# Editing a nanobody against a Halomonas phage tail assembly protein

The target was a phage tail assembly protein from Halomonas, or possibly one domain of it.

Target sequence: MTAKTEANAVEQVTQAATQPATAPGVPTKNVELDTPIKRGKTDITEINVRKPLSGALRGVALVDLLNMDTRSLQKVLPRITEPALTEADCRELDPADLLQLGTAVSNFLLGKRAEG

Starting nanobody, numbered sequentially along the chain: QVQLVESGGGLVRPGGSLRLSCAASGSTFKPNLMGWYRQAPGKQRELVARITLNGVASYADSVKGRFTISRDNAKNAVYLQMNSLKPEDTAVYYCNAVQVLPSIEFYWGQGTQVTVSS

A model of the two together, with the target as the first chain:
């Protein structure tokens, strides 16, 4: 194990955490958590939510996401979050944070129709 | 035909309160979502608050703790209690309803002006 390898891994992780998590042309929404998620020795304090494309919605009804159904959100959020949430992370979320994330999803699903 | 009719807008001083109301007319309409959006001059329309048929409310960060959304499903009505109003709350407020089944249909009111000024 060399110091250069560990330093490079830390530097790359640090850069990924401070840069946009998505490619150009994919809308994202940054959500600051009221209750940080503990991930080992670090805390996740914010989540970037990507606009879900049809593949991310597989196995989940749109009406359920729009109604803020907890099970449906827990299936979709791992597919579209950076850092990626697990289903276990989602089950342990503060309810207020789950609602913030679900609102971001709903806003993407409603799209320009919600802008009038 | 479903129409959404807003009321309750007006002029108020900073720190004041207003209550917006919106009701659907002439239907057995039971929307999955009802809510309020607002648009200030030169800005995009933004979500203020939304409430599901089962009463799950969500809010824009800028209004949390000051605004409360509620709905009366028997009347097909949605309400927005706006407290501690600030000049930056000045906008046209639009009632919105979304019916998801059998197909997604969006309904908008004509808007009501809220002006917060000294």
């Amino acid at each position: 194990m060399t110091a250069k390898t560990e330093a490079n891994a830390v530097e790359q992780v640090t850069q990924a955490a401070t840069q946009p998590a998505t490619a150009p042309g994919v809308p994202t929404k940054n959500v600051e958590l009221d209750t940080p998620i503990k991930r080992g020795k670090t805390d996740i304090t914010e989540i970037n939510v990507r606009k879900p494309l049809s593949g991310a919605l597989r196995g989940v009804a749109l009406v359920d996401l729009l109604n803020m159904d907890t099970r449906s959100l827990q299936k979709v959020l791992p597919r579209i979050t950076e850092p990626a949430l697990t289903e276990a992370d989602c089950r342990e979320l503060d309810p207020a944070d789950l609602l913030q994330l679900g609102t971001a999803v709903s806003n993407f699903l409603l799209g320009k129709r919600a802008e009038g | 035909q479903v129409q959404l009719v807003e009321s309750g807008g007006g002029l108020v001083r900073p720190g004041g309160s207003l209550r917006l109301s919106c009701a659907a007319s002439g239907s057995t309409f039971k929307p999955n979502l009802m809510g309020w959006y607002r648009q200030a001059p030169g800005k995009q329309r933004e979500l203020v608050a939304r409430i599901t048929l089962n009463g799950v409310a969500s809010y824009a960060d800028s209004v949390k703790g000051r605004f409360t959304i509620s709905r009366d499903n028997a009347k097909n009505a949605v309400y927005l209690q706006m407290n501690s109003l600030k000049p930056e709350d000045t906008a046209v407020y639009y009632c919105n309803a979304v019916q998801v089944l059998p197909s997604i249909e969006f309904y908008w009111g004509q808007g009501t002006q809220v002006t917060v000024s000294s």

The structures and outcomes here were computed rather than measured, so they remain unverified predictions.

## CDR1 and the CDR3 loop

The first variant, N32→F/E105→W, was predicted to impair binding. In the starting nanobody, N32 of CDR1 only grazed the target's V63 and N67, and E105 of CDR3 had no lasting contact with the target. With large aromatic rings at both positions, the model could not place the nanobody reliably. A phenylalanine may have been too bulky for the space beside V63, but the two edits arrived together and neither could be blamed individually. The starting design stayed on as the parent sequence, meaning the best design so far and the base for the next variant.

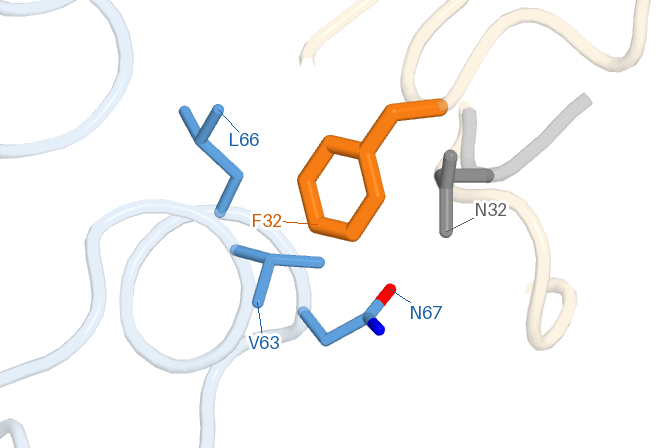
The N32→F edit beside the target's V63, L66 and N67, with the old side chain in gray, the new one in orange and target residues in blue. Dashes in these pictures mark polar contacts in a single prediction; some don't hold up in repeat predictions, and the text doesn't count them.

## Around the target's M68 and L110

With V56→I/F106→H, computed binding went up. In CDR2, the nanobody's V56 had rested against the target's M68, and isoleucine kept that contact while offering the methionine a little more hydrocarbon. In CDR3, F106 had lain against the target's L110 and R113, whereas histidine lay against L110 and A114. The nanobody's L33 and R50 also gained contact with L110.

Histidine keeps a flat ring but is smaller and more polar than phenylalanine, which may have let the nanobody settle more closely around L110. The gain belonged to the pair, since neither edit was tried alone, and both entered the parent sequence.

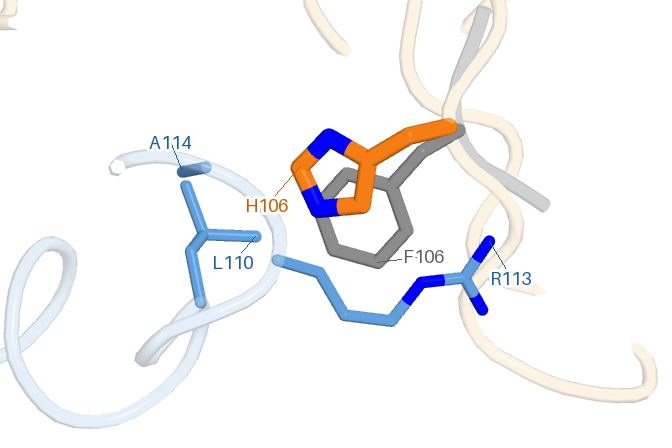
The F106→H edit with the target's L110, R113 and A114.

Next came H106→E, and predicted affinity fell sharply. The histidine ring had covered the target's L110 and A114, but with glutamate no dependable pose emerged. A negative charge might look attractive so near the target's R113. The surface that histidine actually touched was nonpolar, however, and a flexible, charged side chain was probably a poor cover for it. Histidine was retained.

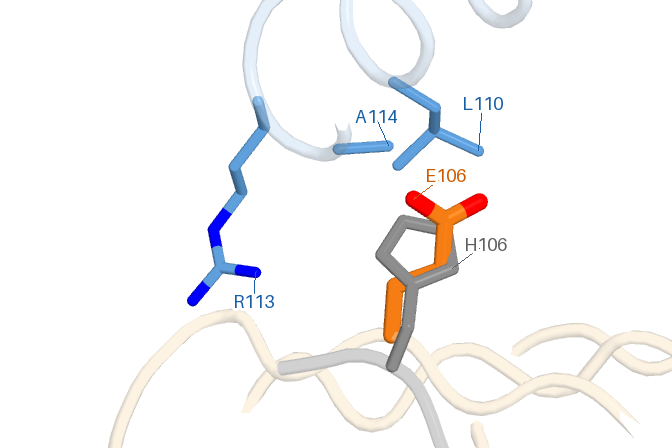
The H106→E edit with the target's L110, R113 and A114.

R50→Y came out far behind in the prediction. The nanobody's R50, in CDR2, had done two jobs, forming a hydrogen bond to the target's N107 and packing against L110. Arginine suits such a role because it carries hydrogen bond donors at the end of a long, flexible chain. Tyrosine also has a polar tip, but its rigid ring probably could not reproduce that geometry. The model found no convincing arrangement for the complex, and the edit was dropped.

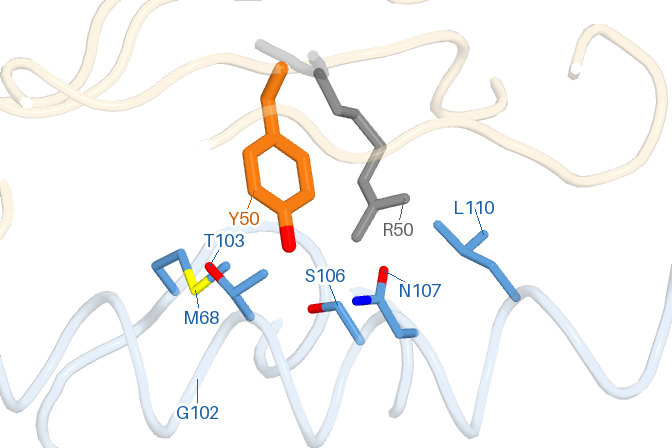
The R50→Y edit among the target's M68, G102, T103, S106, N107 and L110.

H106→V was predicted to be very harmful to binding. The parent's contacts with the target's L110 and A114 gave way to an uncertain pose. Valine is nonpolar, so charge could not be the explanation as it might have been for glutamate. What both replacements lacked, and what phenylalanine and histidine shared, was a flat ring. That suggested shape mattered at this position, and H106 stayed.

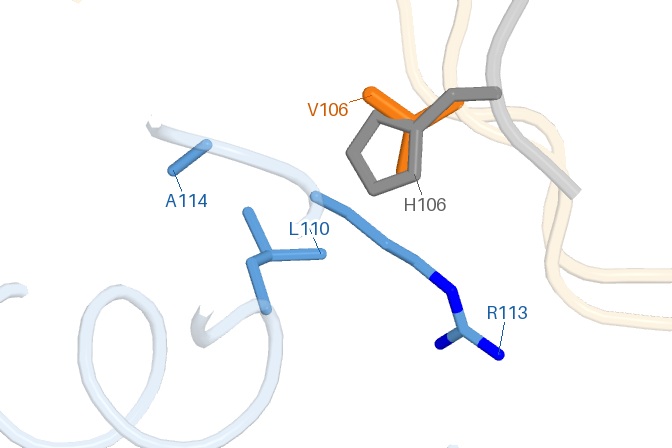
The H106→V edit with the target's L110, R113 and A114.

## The target's V63 helix and the surface facing CDR2

Computed binding dropped steeply with S58→G/V100→L. The nanobody's S58, in CDR2, had touched the target's T103 and formed a hydrogen bond to it, while V100 in CDR3 had nestled against the target's V63 and L66. Glycine removed the serine side chain and allowed more backbone freedom, and leucine added bulk at a separate contact. The variant had no well-defined pose to show which change mattered more, and it was set aside.

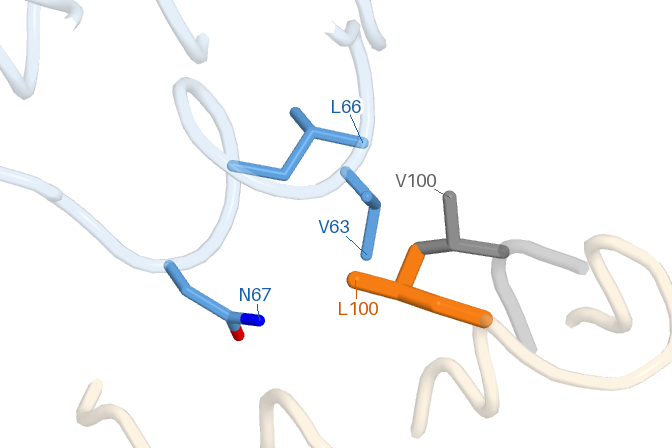
The V100→L edit, one of the pair in this variant, with the target's V63, L66 and N67.

V100→L on its own also lowered predicted affinity, though less severely. Leucine touched the target's V63 and L66 just as valine had, and the nanobody's neighboring L101 picked up a contact with V63. The contacts therefore did not explain the loss, although the longer side chain may have fitted less comfortably. The milder result suggested that S58→G had added to the damage in the double edit. The parent sequence kept V100.

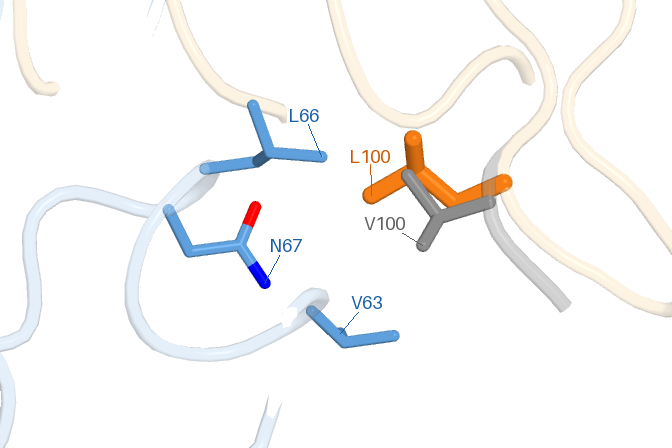
The V100→L edit with the target's V63, L66 and N67.

I56→D was predicted to impair binding severely. The nanobody's isoleucine had leaned on M68, a methionine in a target loop, and with aspartate the model no longer settled on a pose. Methionine offers nothing to balance a negative charge, and pressing a carboxylate against it would mean giving up favorable contacts with water. The position seemed to need a hydrophobic side chain, and isoleucine remained.

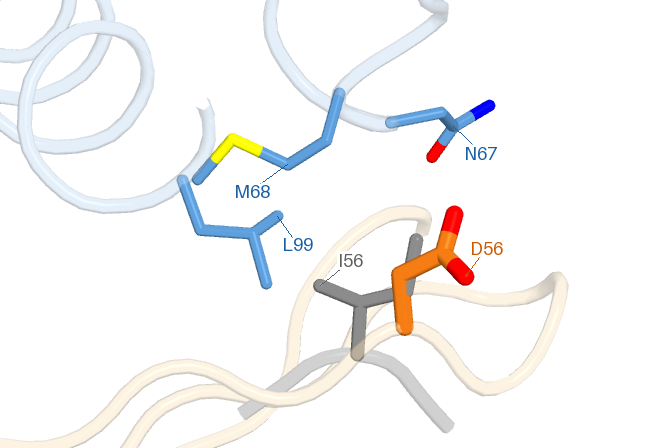
The I56→D edit with the target's N67, M68 and L99.

## CDR1 and its neighbors

N32→V came out ahead in the prediction. Where the nanobody's asparagine had only brushed the target's V63 and N67, valine packed against V63, L66 and N67. A compact nonpolar side chain probably matched this largely hydrophobic stretch of helix better than an amide did.

The effects spread beyond CDR1. The nanobody's L53 and N54 gained backbone hydrogen bonds to the target's N67, and its I104 reached the target's L109. Meanwhile, S58 lost its hydrogen bond and packing with the target's T103, and V100 lost touch with L66. The nanobody appeared to have shifted to a position that was better overall despite those losses. V32 joined the parent sequence.

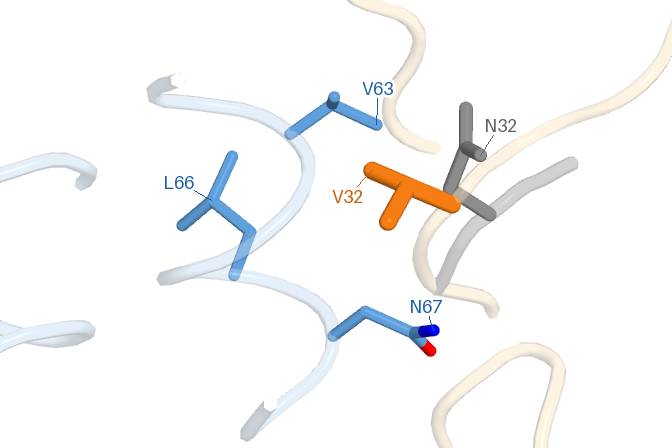
The N32→V edit with the target's V63, L66 and N67.

T28→S left computed binding essentially unchanged. Neither threonine nor serine at this CDR1 position made a steady contact with the target, so removing a methyl group had little to act on. The edit looked harmless but offered no advantage, and the parent sequence kept T28.

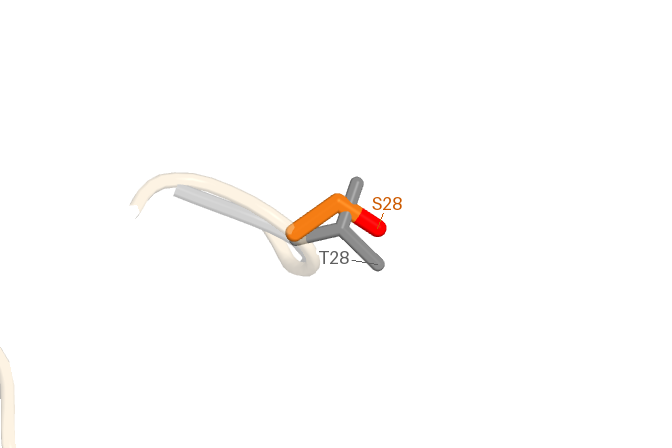
The T28→S edit, with no target residue close enough to be drawn.

## Back along the V63 helix

Predicted affinity plunged with V100→R. The nanobody's V100 had been sitting against the target's V63, and the arginine variant could not be placed with confidence. Arginine is much longer than valine and brought a positive charge up to a helix face lined by the target's L62, V63 and L66. Its size, its charge or both may have been the problem. The edit was not kept.

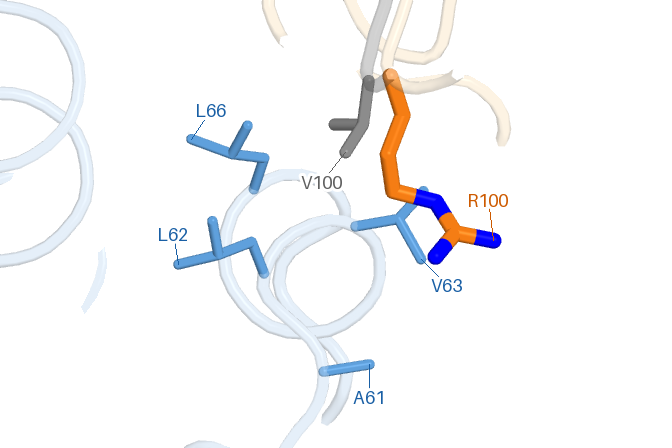
The V100→R edit, laid onto the parent's pose, with the target's A61, L62, V63 and L66.

The pair V32→S/I56→T sent computed binding far down. In the parent, V32 had packed against the target's V63, L66 and N67, and I56 against its M68. Each edit traded a hydrophobic side chain for a smaller one bearing a hydroxyl, and no reliable pose remained. The result was consistent with a need for nonpolar contact in this region, though it did not reveal how much each edit cost. Both were discarded.

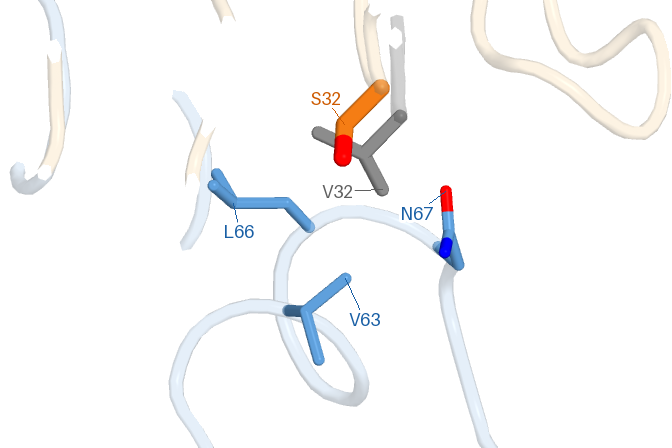
The V32→S edit with the target's V63, L66 and N67.

## CDR2 and the target's T103 helix

S58→I was predicted to improve binding. Since the arrival of V32, the nanobody's S58 had made only glancing contact with the target's T103. Isoleucine packed against that threonine, probably because a larger nonpolar side chain could fill the gap once the serine hydroxyl had lost its partner.

Distant contacts appeared too. The nanobody's framework residue R45 formed a hydrogen bond to the backbone of the target's E115, its W108 met the target's G116, and its I104 met the target's L62. Some of the gain may have come from this broader fit. I58 was carried into the parent sequence.

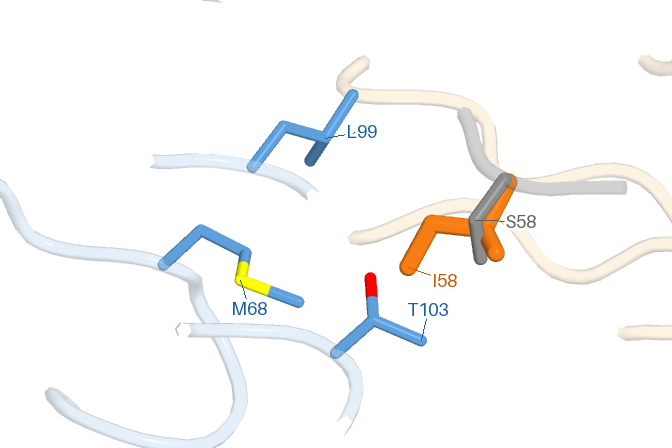
The S58→I edit with the target's M68, L99 and T103.

With R50→K, predicted affinity fell. Lysine preserved the positive charge and the hydrogen bond to the target's N107, and even added one to S106. It did not pack against the target's L110 as arginine had, however, and the nanobody lost the R45 bond to E115 and the W108 contact with G116. Hydrogen bonding alone was apparently insufficient here, and arginine's longer reach and flat tip may have helped seat the rest of the interface. R50 stayed.

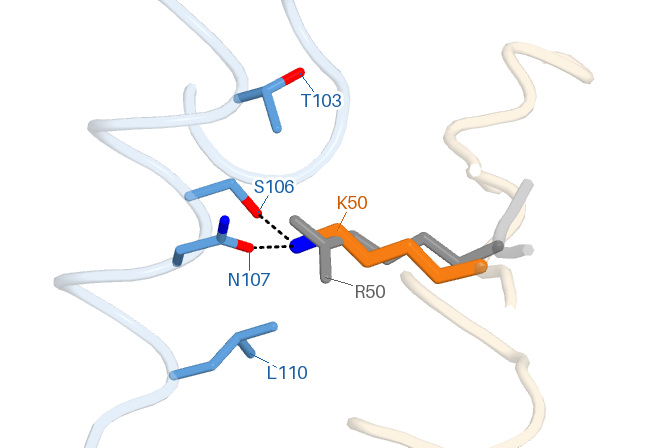
The R50→K edit with the target's T103, S106, N107 and L110.

R50→F was predicted to do great harm to binding. Phenylalanine could not form arginine's hydrogen bond to the target's N107, and it packed against M68 instead of L110. The nanobody's I56 gained a contact with the target's L99, but R45, I104 and W108 lost theirs with the target's E115, L62 and G116, respectively. Together with the tyrosine and lysine results, this suggested that the position needed arginine's combination of polar bonding and packing. The parent sequence was unchanged.

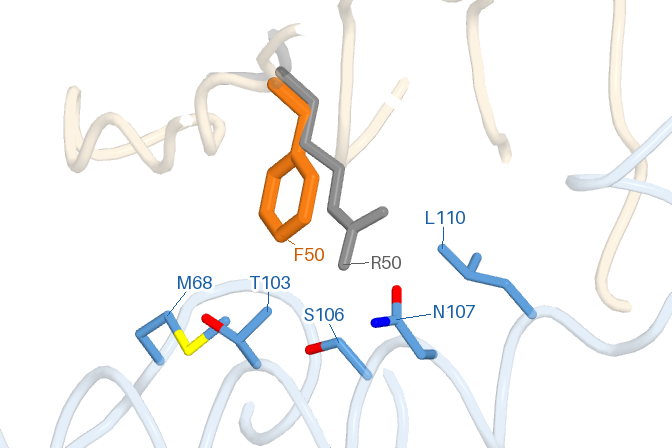
The R50→F edit with the target's M68, T103, S106, N107 and L110.

## CDR3 beside the target's L62 and V63

V100→M came out behind in the prediction. Methionine touched the target's L62 in place of valine's partner, V63. The nanobody's V32 also lost contact with the target's N67, and R45 lost both its hydrogen bond and its packing with E115. Like leucine and arginine, methionine is longer than valine, so extra length at this position may have nudged the nanobody out of its preferred seat. Valine was kept.

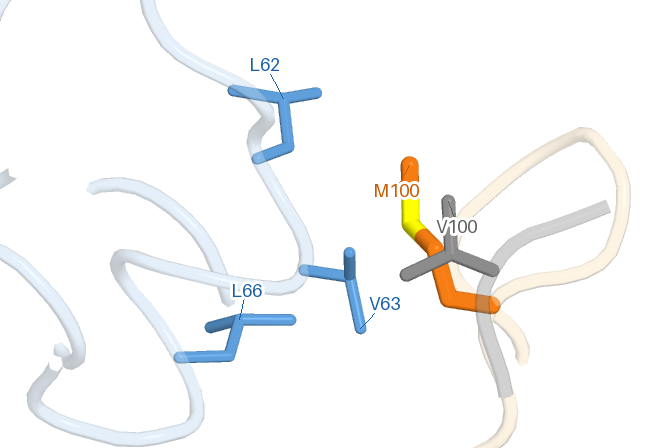
The V100→M edit with the target's L62, V63 and L66.

## The assembled interface

The best design overall carried N32→V/V56→I/S58→I/F106→H. It came out far ahead of the starting nanobody in predicted binding, although the model was only moderately confident of its interface.

Final sequence: QVQLVESGGGLVRPGGSLRLSCAASGSTFKPVLMGWYRQAPGKQRELVARITLNGIAIYADSVKGRFTISRDNAKNAVYLQMNSLKPEDTAVYYCNAVQVLPSIEHYWGQGTQVTVSS

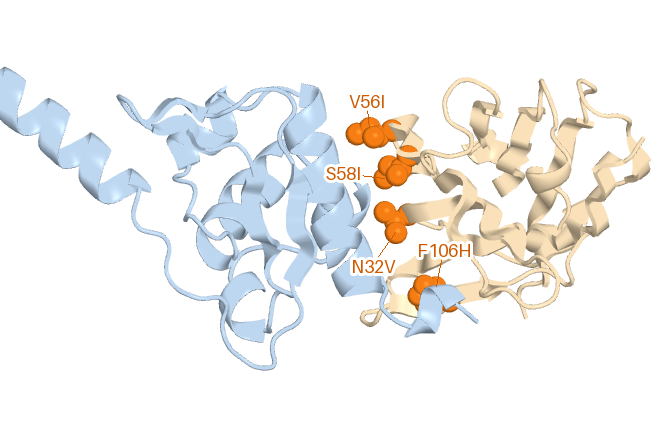
The whole final complex, with the target in pale blue, the nanobody in pale orange and the side chains that differ from the start as orange spheres.

## What this target wants from a binder

The predictions favored compact hydrophobic side chains against the target's helix from L62 to N67. Valine suited nanobody positions 32 and 100, supported by L33 and I104, while the target's N67 made backbone hydrogen bonds with the nanobody's L53 and N54. Nearby, the best design used isoleucine at 56 against the target's M68 and at 58 against its T103.

Around the target's L110, the predictions favored arginine at nanobody position 50, where it could both bond to N107 and pack against L110. They also favored a flat ring at 106. In the final design, H106 touched the target's L110, R113 and A114 and formed a hydrogen bond to the backbone of L110. The framework residues Y37, R45 and W108 extended the interface over the target's A114, E115 and G116.

The changes to avoid, according to the predictions, were longer side chains at nanobody position 100, a negative charge at 56, glutamate or valine at 106, and aromatics or even lysine at 50. Making 32 and 56 small and polar together was also strongly disfavored.